# Substitutions in a nanobody against a DUF6984 protein

The target is a DUF6984 domain-containing protein from Gammaproteobacteria.

Target sequence: MHLLFILEFKHMKDLRSPSQTENAILNILASHEFPGNIEIKNQLNNCKVRTIDKDGSIEIKINADKKRANVKERIPVEAKLETDTYPIYFLLHVIDGYAVELEVYKADSSGYDHINKIENLSKLHVFA

Starting nanobody, numbered sequentially rather than by an antibody scheme: QVQLQESGGGLVQAGGSLRLSCTYSGQILSIRAMGWFRQAPGKERETVATIMMLSGSTQYADAVKGRFTISRDNAKDTVYLEMNSLKPEDTAVYYCASSPRSPRASSFINWGQGTQVTVSS

Here is the predicted structure of the unmutated complex.
């Protein structure tokens, strides 16, 4: 069996359900008013995700039977969370009407899994 | 495609001020962050300041914090860099750039031609 094939197959199996915090952030973003947000919110129900960088960005896989959203902008919604050091930014990427990524950015890139260390999501400021 | 045009560079005495402008055009709805970068001779290009286009949030390199201000005028499709208390070490070619996503340096994909800033002692 070819080692590269085994590694590629293992990467396809790394999809998981979103964490409680990841679901909460996605739900907050998709509940904000923007064209197509209702369909995006429905897509995110029972989606699968995979962490893709050290800041905690996640790739999103939408079930194939979910309805395409009429979203014109690649990033229709974003949020900012102030911290003691650098703000954390959350950018929801939509391509061809499907949610594909929650990009997480913090200027110091101070660790893997930032998103799971967030204690108070009520301070999240959402922009559309 | 996004087009960027810098202006406002020049020669200035130490302690002086300059304002750089960057006008953007084309597919401007694809722009999510703008930034100013600089490159001195023999040095690598470095981030100076960035702005998130939707939230208006800004970030600065430590070397320019408190002296430089990035801002945006939505009506003019223009981003500015206000440079105060200039030092000879600020001498560089300054570049405007745009990102379709976060302001990580690697995410900036459209670049202006650059404008020279020279700070004399």
């Amino acid at each position: 069996m070819h080692l590269l094939f085994i590694l590629e197959f293992k990467h396809m199996k790394d999809l998981r359900s979103p964490s409680q915090t990841e679901n909460a952030i996605l739900n907050i973003l998709a509940s904000h008013e923007f064209p197509g947000n209702i369909e995006i919110k429905n897509q995110l129900n029972n989606c699968k995700v995979r962490t893709i960088d050290k800041d905690g960005s996640i790739e999103i896989k939408i079930n194939a039977d979910k309805k395409r959203a009429n979203v014109k902008e690649r990033i229709p919604v974003e949020a900012k969370l102030e911290t003691d050091t650098y703000p954390i930014y959350f950018l929801l990427h939509v391509i061809d009407g499907y949610a594909v990524e929650l990009e997480v950015y913090k200027a110091d890139s101070s660790g893997y899994d930032h998103i799971n260390k967030i204690e108070n999501l009520s301070k999240l400021h959402v922009f559309a | 495609q996004v087009q960027l045009q810098e202006s406002g560079g020049g020669l200035v005495q130490a302690g002086g001020s300059l304002r750089l402008s960057c006008t953007y055009s084309g597919q401007i709805l694809s722009i999510r962050a703008m930034g100013w970068f600089r490159q001195a001779p023999g040095k690598e290009r470095e981030t100076v300041a960035t702005i998130m286009m939707l939230s208006g949030s800004t970030q600065y390199a430590d070397a320019v914090k408190g002296r430089f201000t990035i801002s945006r005028d939505n009506a003019k499709d223009t981003v500015y860099l206000e440079m105060n208390s200039l030092k000879p070490e600020d001498t560089a070619v300054y570049y405007c750039a745009s990102s379709p996503r976060s302001p990580r340096a690697s995410s900036f994909i459209n670049w202006g031609q650059g404008t020279q800033v020279t700070v004399s002692s």

Every structure and binding outcome here comes from prediction, not measurement.

## R32F

We begin with R32F in the binder's CDR1, and predicted affinity increases greatly. Arg32 rests only on target Ile75, whereas phenylalanine also reaches target Glu78 and Leu91. An aromatic ring probably suits this partly hydrophobic patch better than a charge does.

Nearby, binder Leu29 gains contact with target Lys72 and a backbone hydrogen bond to Arg74. Binder Met52 leaves target Leu91, and binder Arg104 loses its salt bridge to target Asp53. This mutant becomes our template, the design on which further substitutions are made.

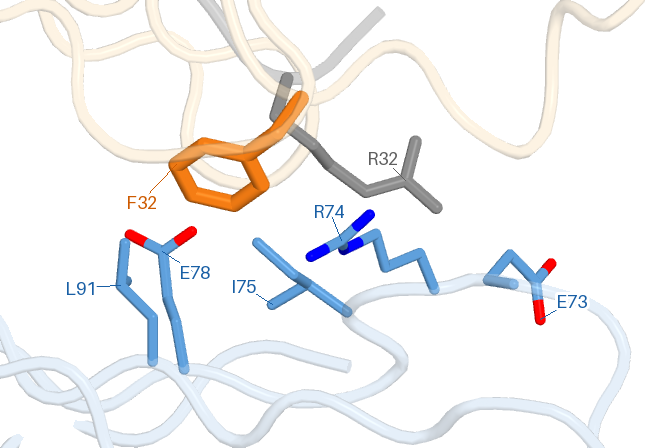
R32F beside target Ile75, Glu78 and Leu91, with the old side chain gray, the new one orange and target residues blue. Only one of the repeated predictions is pictured each time, with dashes for its possible hydrogen bonds; the text follows the consensus of the predictions, so the two can differ.

## L29I + M52H

L29I + M52H is predicted to be very harmful. In the template, Leu29 lies against target Lys72 and Glu73, while Met52, in CDR2, lies against target Tyr89. The mutant cannot be placed reliably on the target, so we have no new contacts to inspect and cannot yet separate the two effects. We keep the template.

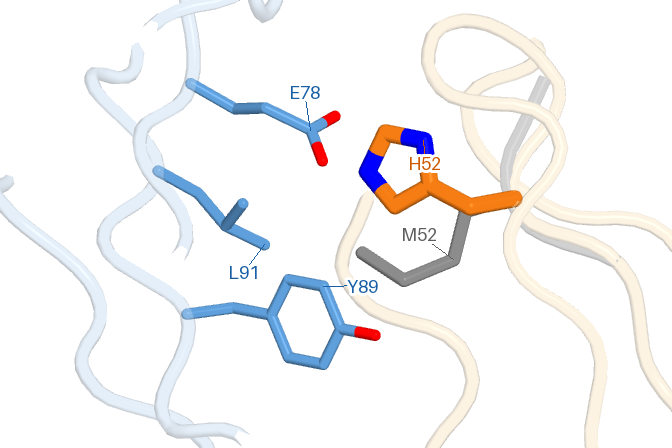
M52H overlaid on the template's pose, near target Glu78, Tyr89 and Leu91.

## M52H

Now take M52H alone: predicted affinity again decreases sharply, with no dependable binding geometry. In this template, then, histidine is enough to do the damage. Its rigid, polar ring may fit against target Tyr89 less easily than flexible methionine in these surroundings, but that is an inference. Met52 stays.

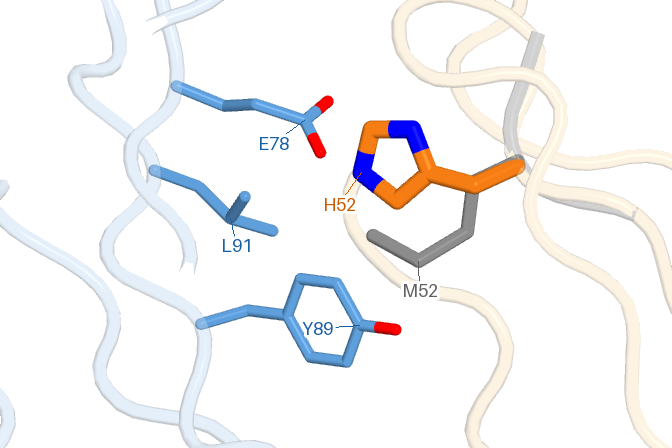
The single substitution M52H in the template's pose, with target Glu78, Tyr89 and Leu91.

## F32D + R101Y + S102A

With F32D + R101Y + S102A, predicted affinity decreases steeply, and the template stands. In the binder's CDR3, Arg101 forms salt bridges with target Glu101 and Glu103, and Ser102 hydrogen-bonds to that same Glu103. The mutant's placement is uncertain, so we reason from chemistry. Tyrosine removes the positive charge, alanine removes a hydroxyl, and Asp32 would bring a negative charge toward target Glu78. We cannot say which matters most.

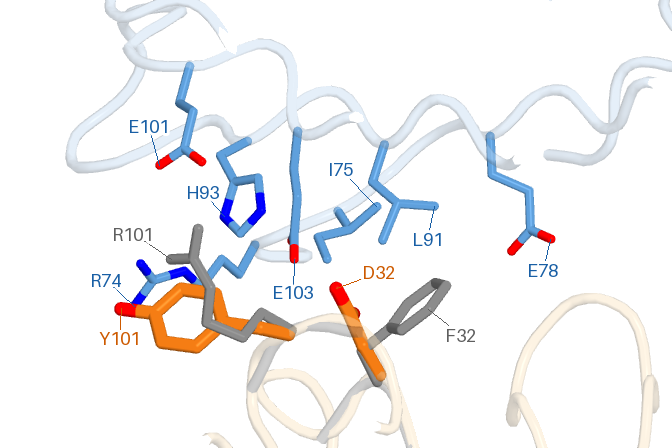
R101Y and F32D overlaid on the template's pose, with target Ile75, Glu78, Glu101 and Glu103.

## F32Y + L54K

Next is F32Y + L54K, which is predicted to be strongly harmful. Tyr32 keeps the ring's contacts and adds a hydrogen bond to target Glu78. Leu54 sits among target Val77, Glu78, Phe127 and Ala128; lysine loses Val77 but forms a salt bridge with target Glu73. Binder Leu29 also loses its hold on target Lys72 and Arg74.

Notice that new polar bonds need not help. They may fail to repay the cost of taking polar groups out of water. Neither substitution is kept.

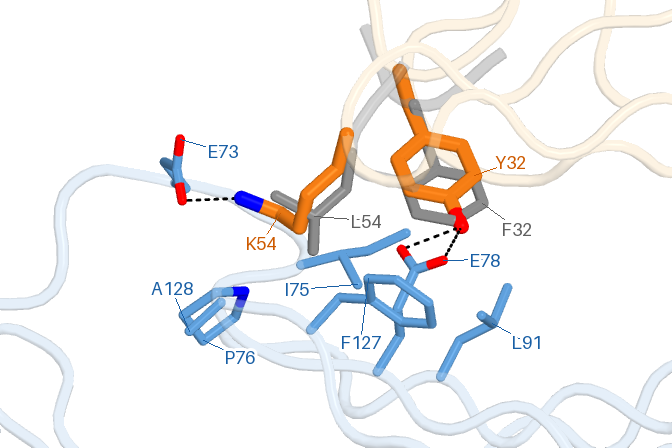
L54K and F32Y among target Glu73, Ile75, Glu78, Leu91 and Phe127.

## F32V + S55G

Predicted affinity decreases with F32V + S55G, though less drastically. Val32 touches target Arg74 and Ile75 but no longer reaches Glu78 or Leu91. Gly55 lacks serine's hydrogen bond to target Glu78 and only grazes Phe127 and Ala128. The binder shifts, its Ser57 now bonding to target Glu78 and its Met52 leaving target Tyr89. The smaller residues seem to fill the site less well, and we retain the template.

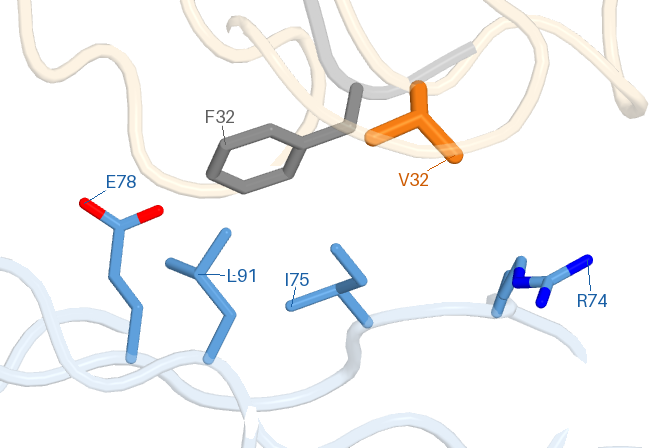
F32V with target Arg74, Ile75, Glu78 and Leu91.

## L29F + F32R

L29F + F32R brings a large decrease in predicted affinity and is set aside. Phe29 makes no lasting contact, where leucine meets target Lys72, Glu73 and Arg74. Arg32 pairs with target Glu73 and bonds to the backbone of Ile75, but gives up Glu78 and Leu91. Undoing our earlier gain could explain much of this, so the cost of Phe29 itself is unclear.

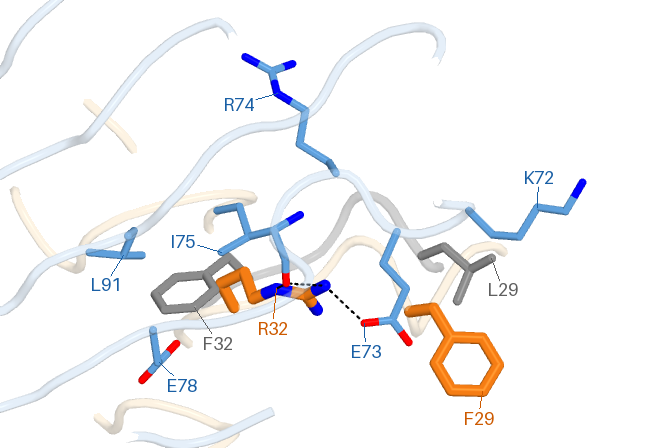
F32R and L29F beside target Lys72, Glu73, Arg74, Ile75 and Leu91.

## F32R + R101F

Exchanging a ring and a charge, F32R + R101F, is predicted to be very harmful. No trustworthy pose emerges. The binder's composition is unchanged, but it loses the ring over target Ile75 and Leu91 and the charge beside target Glu101 and Glu103. Presumably each kind of chemistry needs its own patch. The template is unchanged.

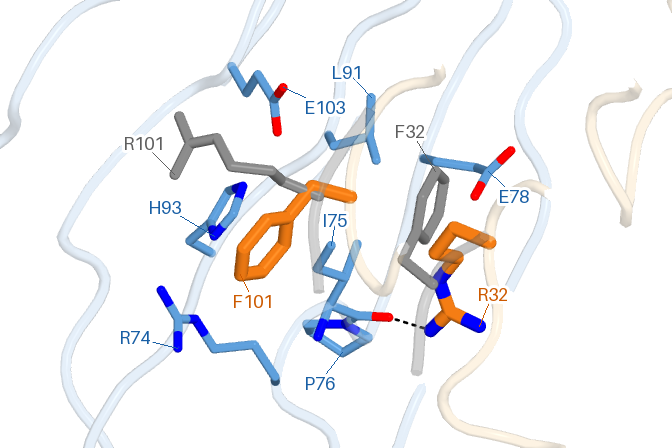
R101F and F32R with target Ile75, Leu91, His93 and Glu103.

## M52R + P100S + S102G

For M52R + P100S + S102G, predicted affinity decreases greatly, and nothing carries forward. The template's Met52 touches target Tyr89, its Pro100 touches target Arg74, and its Ser102 bonds to target Glu103. Arginine may be awkward at position 52, and removing proline while adding glycine may loosen CDR3. Without a reliable model of the complex, both ideas remain guesses.

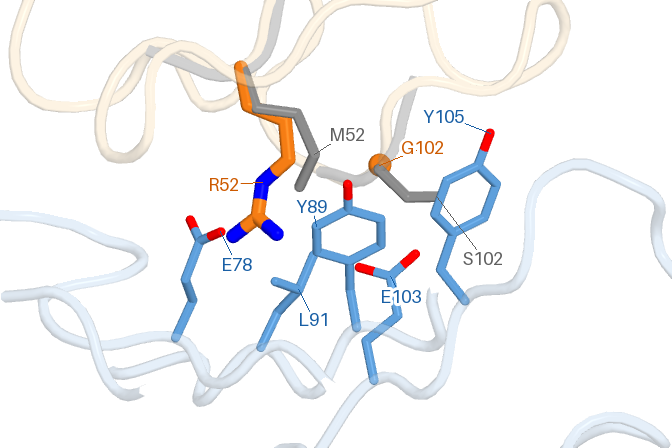
M52R and S102G set onto the template's pose, near target Tyr89, Glu103 and Tyr105.

## M52V + S55K

The CDR2 pair M52V + S55K is predicted to be highly harmful, and the binding mode is unresolved. Valine may be too short to replace Met52 against target Tyr89. You might expect Lys55 to welcome target Glu78, but a long side chain may not fit where serine makes a close hydrogen bond. We stay with the template.

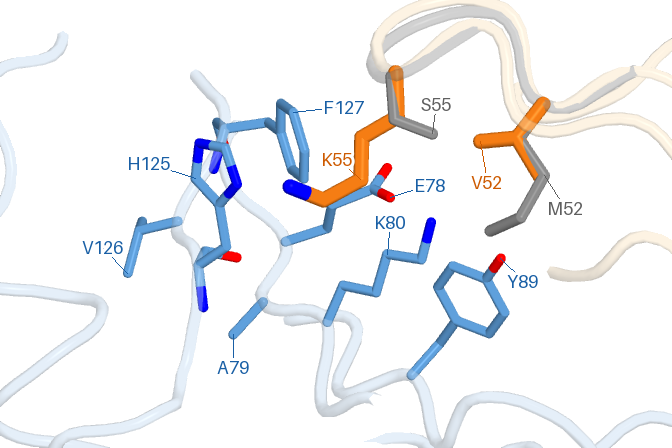
S55K and M52V overlaid on the template's pose, with target Glu78, Lys80, Tyr89 and Phe127.

## L29I + P100S

With L29I + P100S, predicted affinity increases. Ile29 still lies against target Lys72 and Glu73, although the backbone bond to Arg74 is absent from this model. Ser100 only brushes target Arg74, Ile75 and His93, where proline rests firmly on Arg74. These contacts do not explain the gain. Both substitutions have appeared in poorer mutants, so a failed combination does not condemn every member. The new template carries Ile29, Phe32 and Ser100.

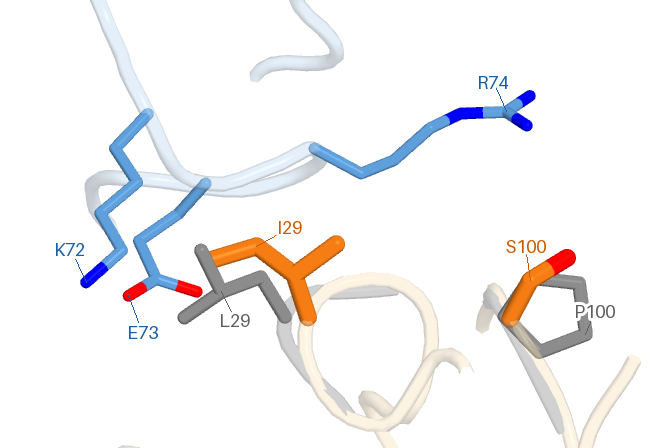
L29I and P100S beside target Lys72, Glu73 and Arg74.

## S55V + P103W

S55V + P103W is predicted to be severely harmful, so we drop it. Valine cannot make Ser55's side-chain hydrogen bond to target Glu78, and tryptophan is far bulkier than the Pro103 that sits against target Tyr105. Either could disturb the fit, but the mutant's position is too uncertain to tell us.

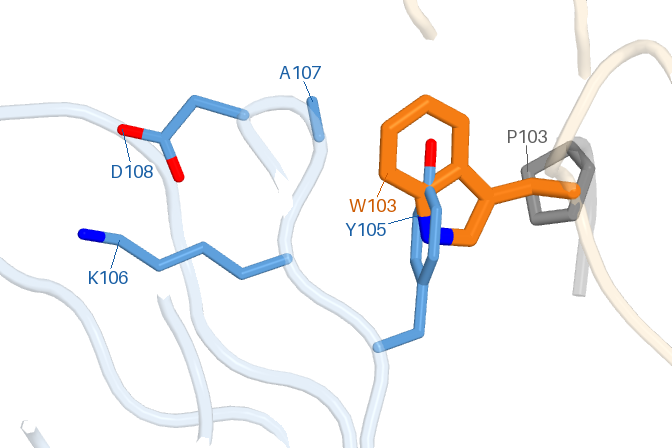
P103W placed in the template's pose, near target Tyr105, Lys106, Ala107 and Asp108.

## L54D + S57N

A large decrease in predicted affinity follows L54D + S57N. Leu54 lies against target Val77, Phe127 and Ala128, while aspartate merely skims target Arg74. Asn57 loses serine's contact with target Tyr89. The binder moves, taking its Phe32 off target Leu91 and its Met52 off target Tyr89. A carboxylate probably suits leucine's hydrophobic site poorly, though Asn57 may contribute too. The template remains.

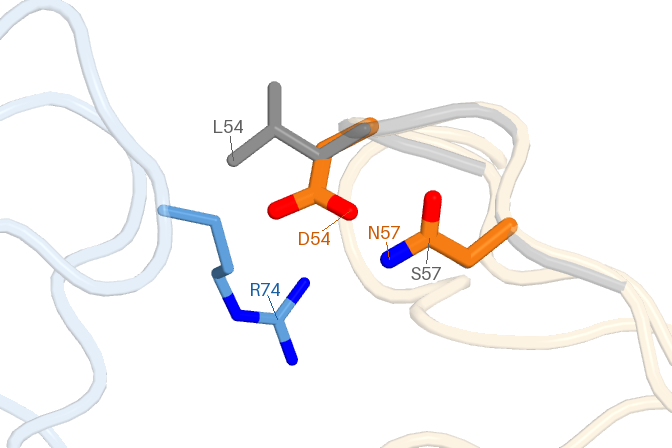
L54D and S57N near target Arg74, with the template laid onto the mutant's pose.

## I29L + S55R + P103K

Predicted affinity decreases sharply for I29L + S55R + P103K, which yields no convincing pose and is discarded. Position 29 simply returns to leucine. The other substitutions put long, charged side chains where compact ones meet target Glu78, Phe127 and Tyr105. Even on a surface rich in acids, added positive charge apparently offers no guarantee.

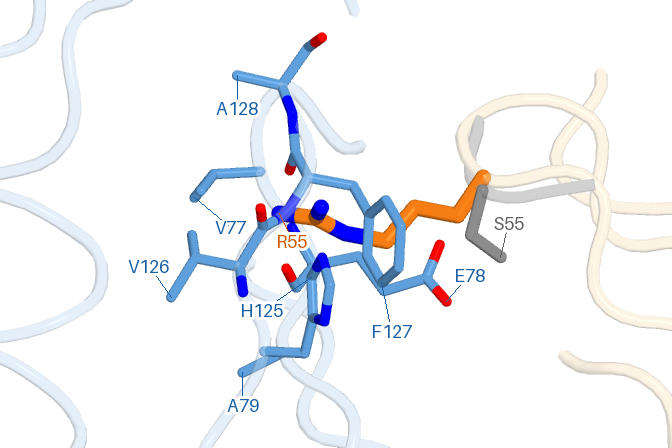
S55R overlaid on the template's pose, among target Val77, Glu78, His125 and Phe127.

## S30N + M52H + S102A

S30N + M52H + S102A is predicted to be helpful and becomes the template. His52 keeps the contact with target Tyr89 and adds a hydrogen bond to Glu78, which also gains contacts from binder Phe32, Leu54 and Ser55. Ala102 loses serine's side-chain bond but keeps the backbone bond to target Glu103 and the contact with Tyr105. Asn30 lightly touches target Arg74, where serine has no steady partner.

Remember that M52H alone is predicted to be very harmful in an earlier template. Its effect seems to depend on the surrounding sequence. Closer engagement of target Glu78 is a plausible reason for this gain, but no single substitution can claim it.

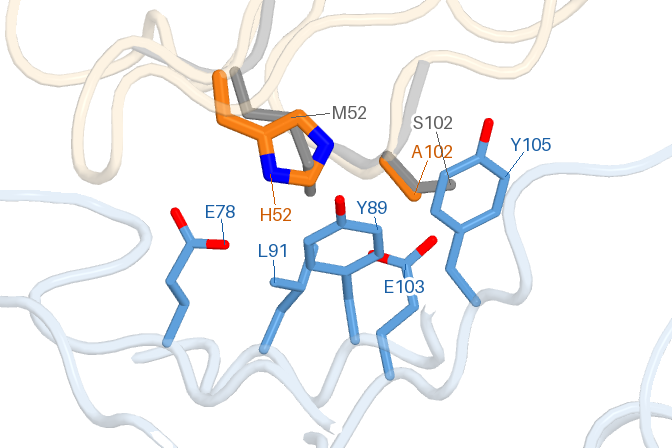
S102A and M52H with target Glu78, Tyr89, Glu103 and Tyr105.

## F32R + S100P

Restoring two starting residues, F32R + S100P, decreases predicted affinity greatly. The ring against target Ile75, Glu78 and Leu91 is gone, and rigid proline replaces the lightly engaged Ser100. No clear pose results. Our first mutant makes us suspect the lost ring, although proline could add to the cost. We keep neither.

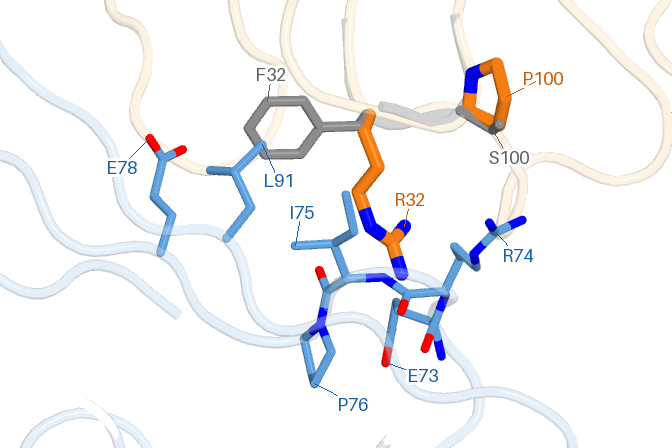
F32R and S100P set onto the template's pose, near target Arg74, Ile75, Glu78 and Leu91.

## F32R

On its own, F32R is predicted to be very harmful too. The binder adopts a different pose, with Arg32 forming salt bridges to target Glu101 and Glu103, close to the like charge of target Arg74. Those bridges evidently do not make up for the arrangement that phenylalanine supports. This isolates the importance of Phe32, which stays.

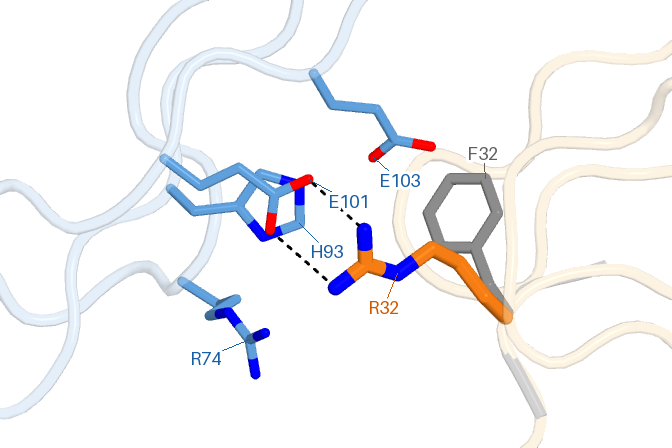
F32R near target Arg74, His93, Glu101 and Glu103, with the template laid onto the mutant's pose.

## S55V + S100T

With S55V + S100T, predicted affinity decreases steeply, and the template holds. Its Ser55 bonds to target Glu78 through both backbone and side chain and touches Phe127, while its Ser100 is hardly engaged. Losing the hydroxyl at position 55 is a plausible cause, but we lack a credible pose and cannot exclude threonine.

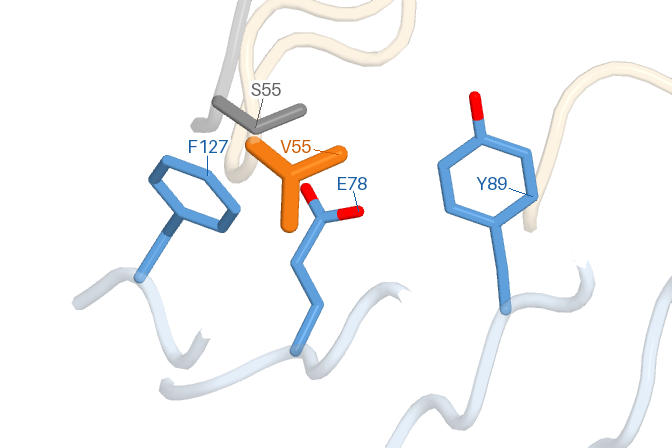
S55V overlaid on the template's pose, with target Glu78, Tyr89 and Phe127.

## What this target wants from a binder

The best design is L29I + S30N + R32F + M52H + P100S + S102A, with a confidently modelled interface and much higher predicted affinity than the start.

Its sequence: QVQLQESGGGLVQAGGSLRLSCTYSGQIINIFAMGWFRQAPGKERETVATIHMLSGSTQYADAVKGRFTISRDNAKDTVYLEMNSLKPEDTAVYYCASSSRAPRASSFINWGQGTQVTVSS

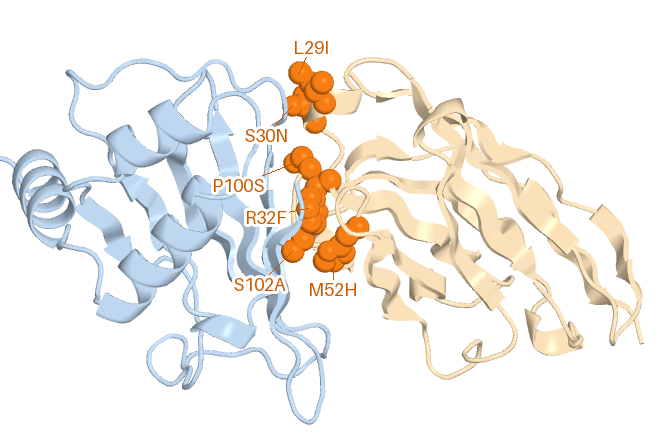
The whole final complex, with the target pale blue, the binder pale orange and side chains that differ from the start as orange spheres.

Most clearly, the predictions favor phenylalanine at binder position 32, covering target Ile75, Glu78 and Leu91. Beside it, they favor an aliphatic residue at 29: in the best design, isoleucine touches target Lys72 and makes a backbone bond with Arg74.

In CDR2, they favor hydrophobic Leu54 against target Val77, Phe127 and Ala128, and small, polar Ser55 bonded to target Glu78. Every mutant replacing either fares worse, though always with other substitutions present. Binder position 52 takes methionine or, in a suitable background, histidine against target Tyr89, which binder Ser57 and Gln59 also contact.

In CDR3, the favored designs keep two positive charges: Arg101 pairs with target Glu101 and Glu103, and Arg104, never varied here, with target Asp55 and Glu103. Between them, a small residue at 102 and Pro103 rest on target Tyr105.

The predictions argue against arginine at 32 and, less directly, against shrinking that residue, putting a charge at 54, enlarging 55 or 103, or making 101 aromatic. They favor extra hydrogen bonds only where the existing packing survives.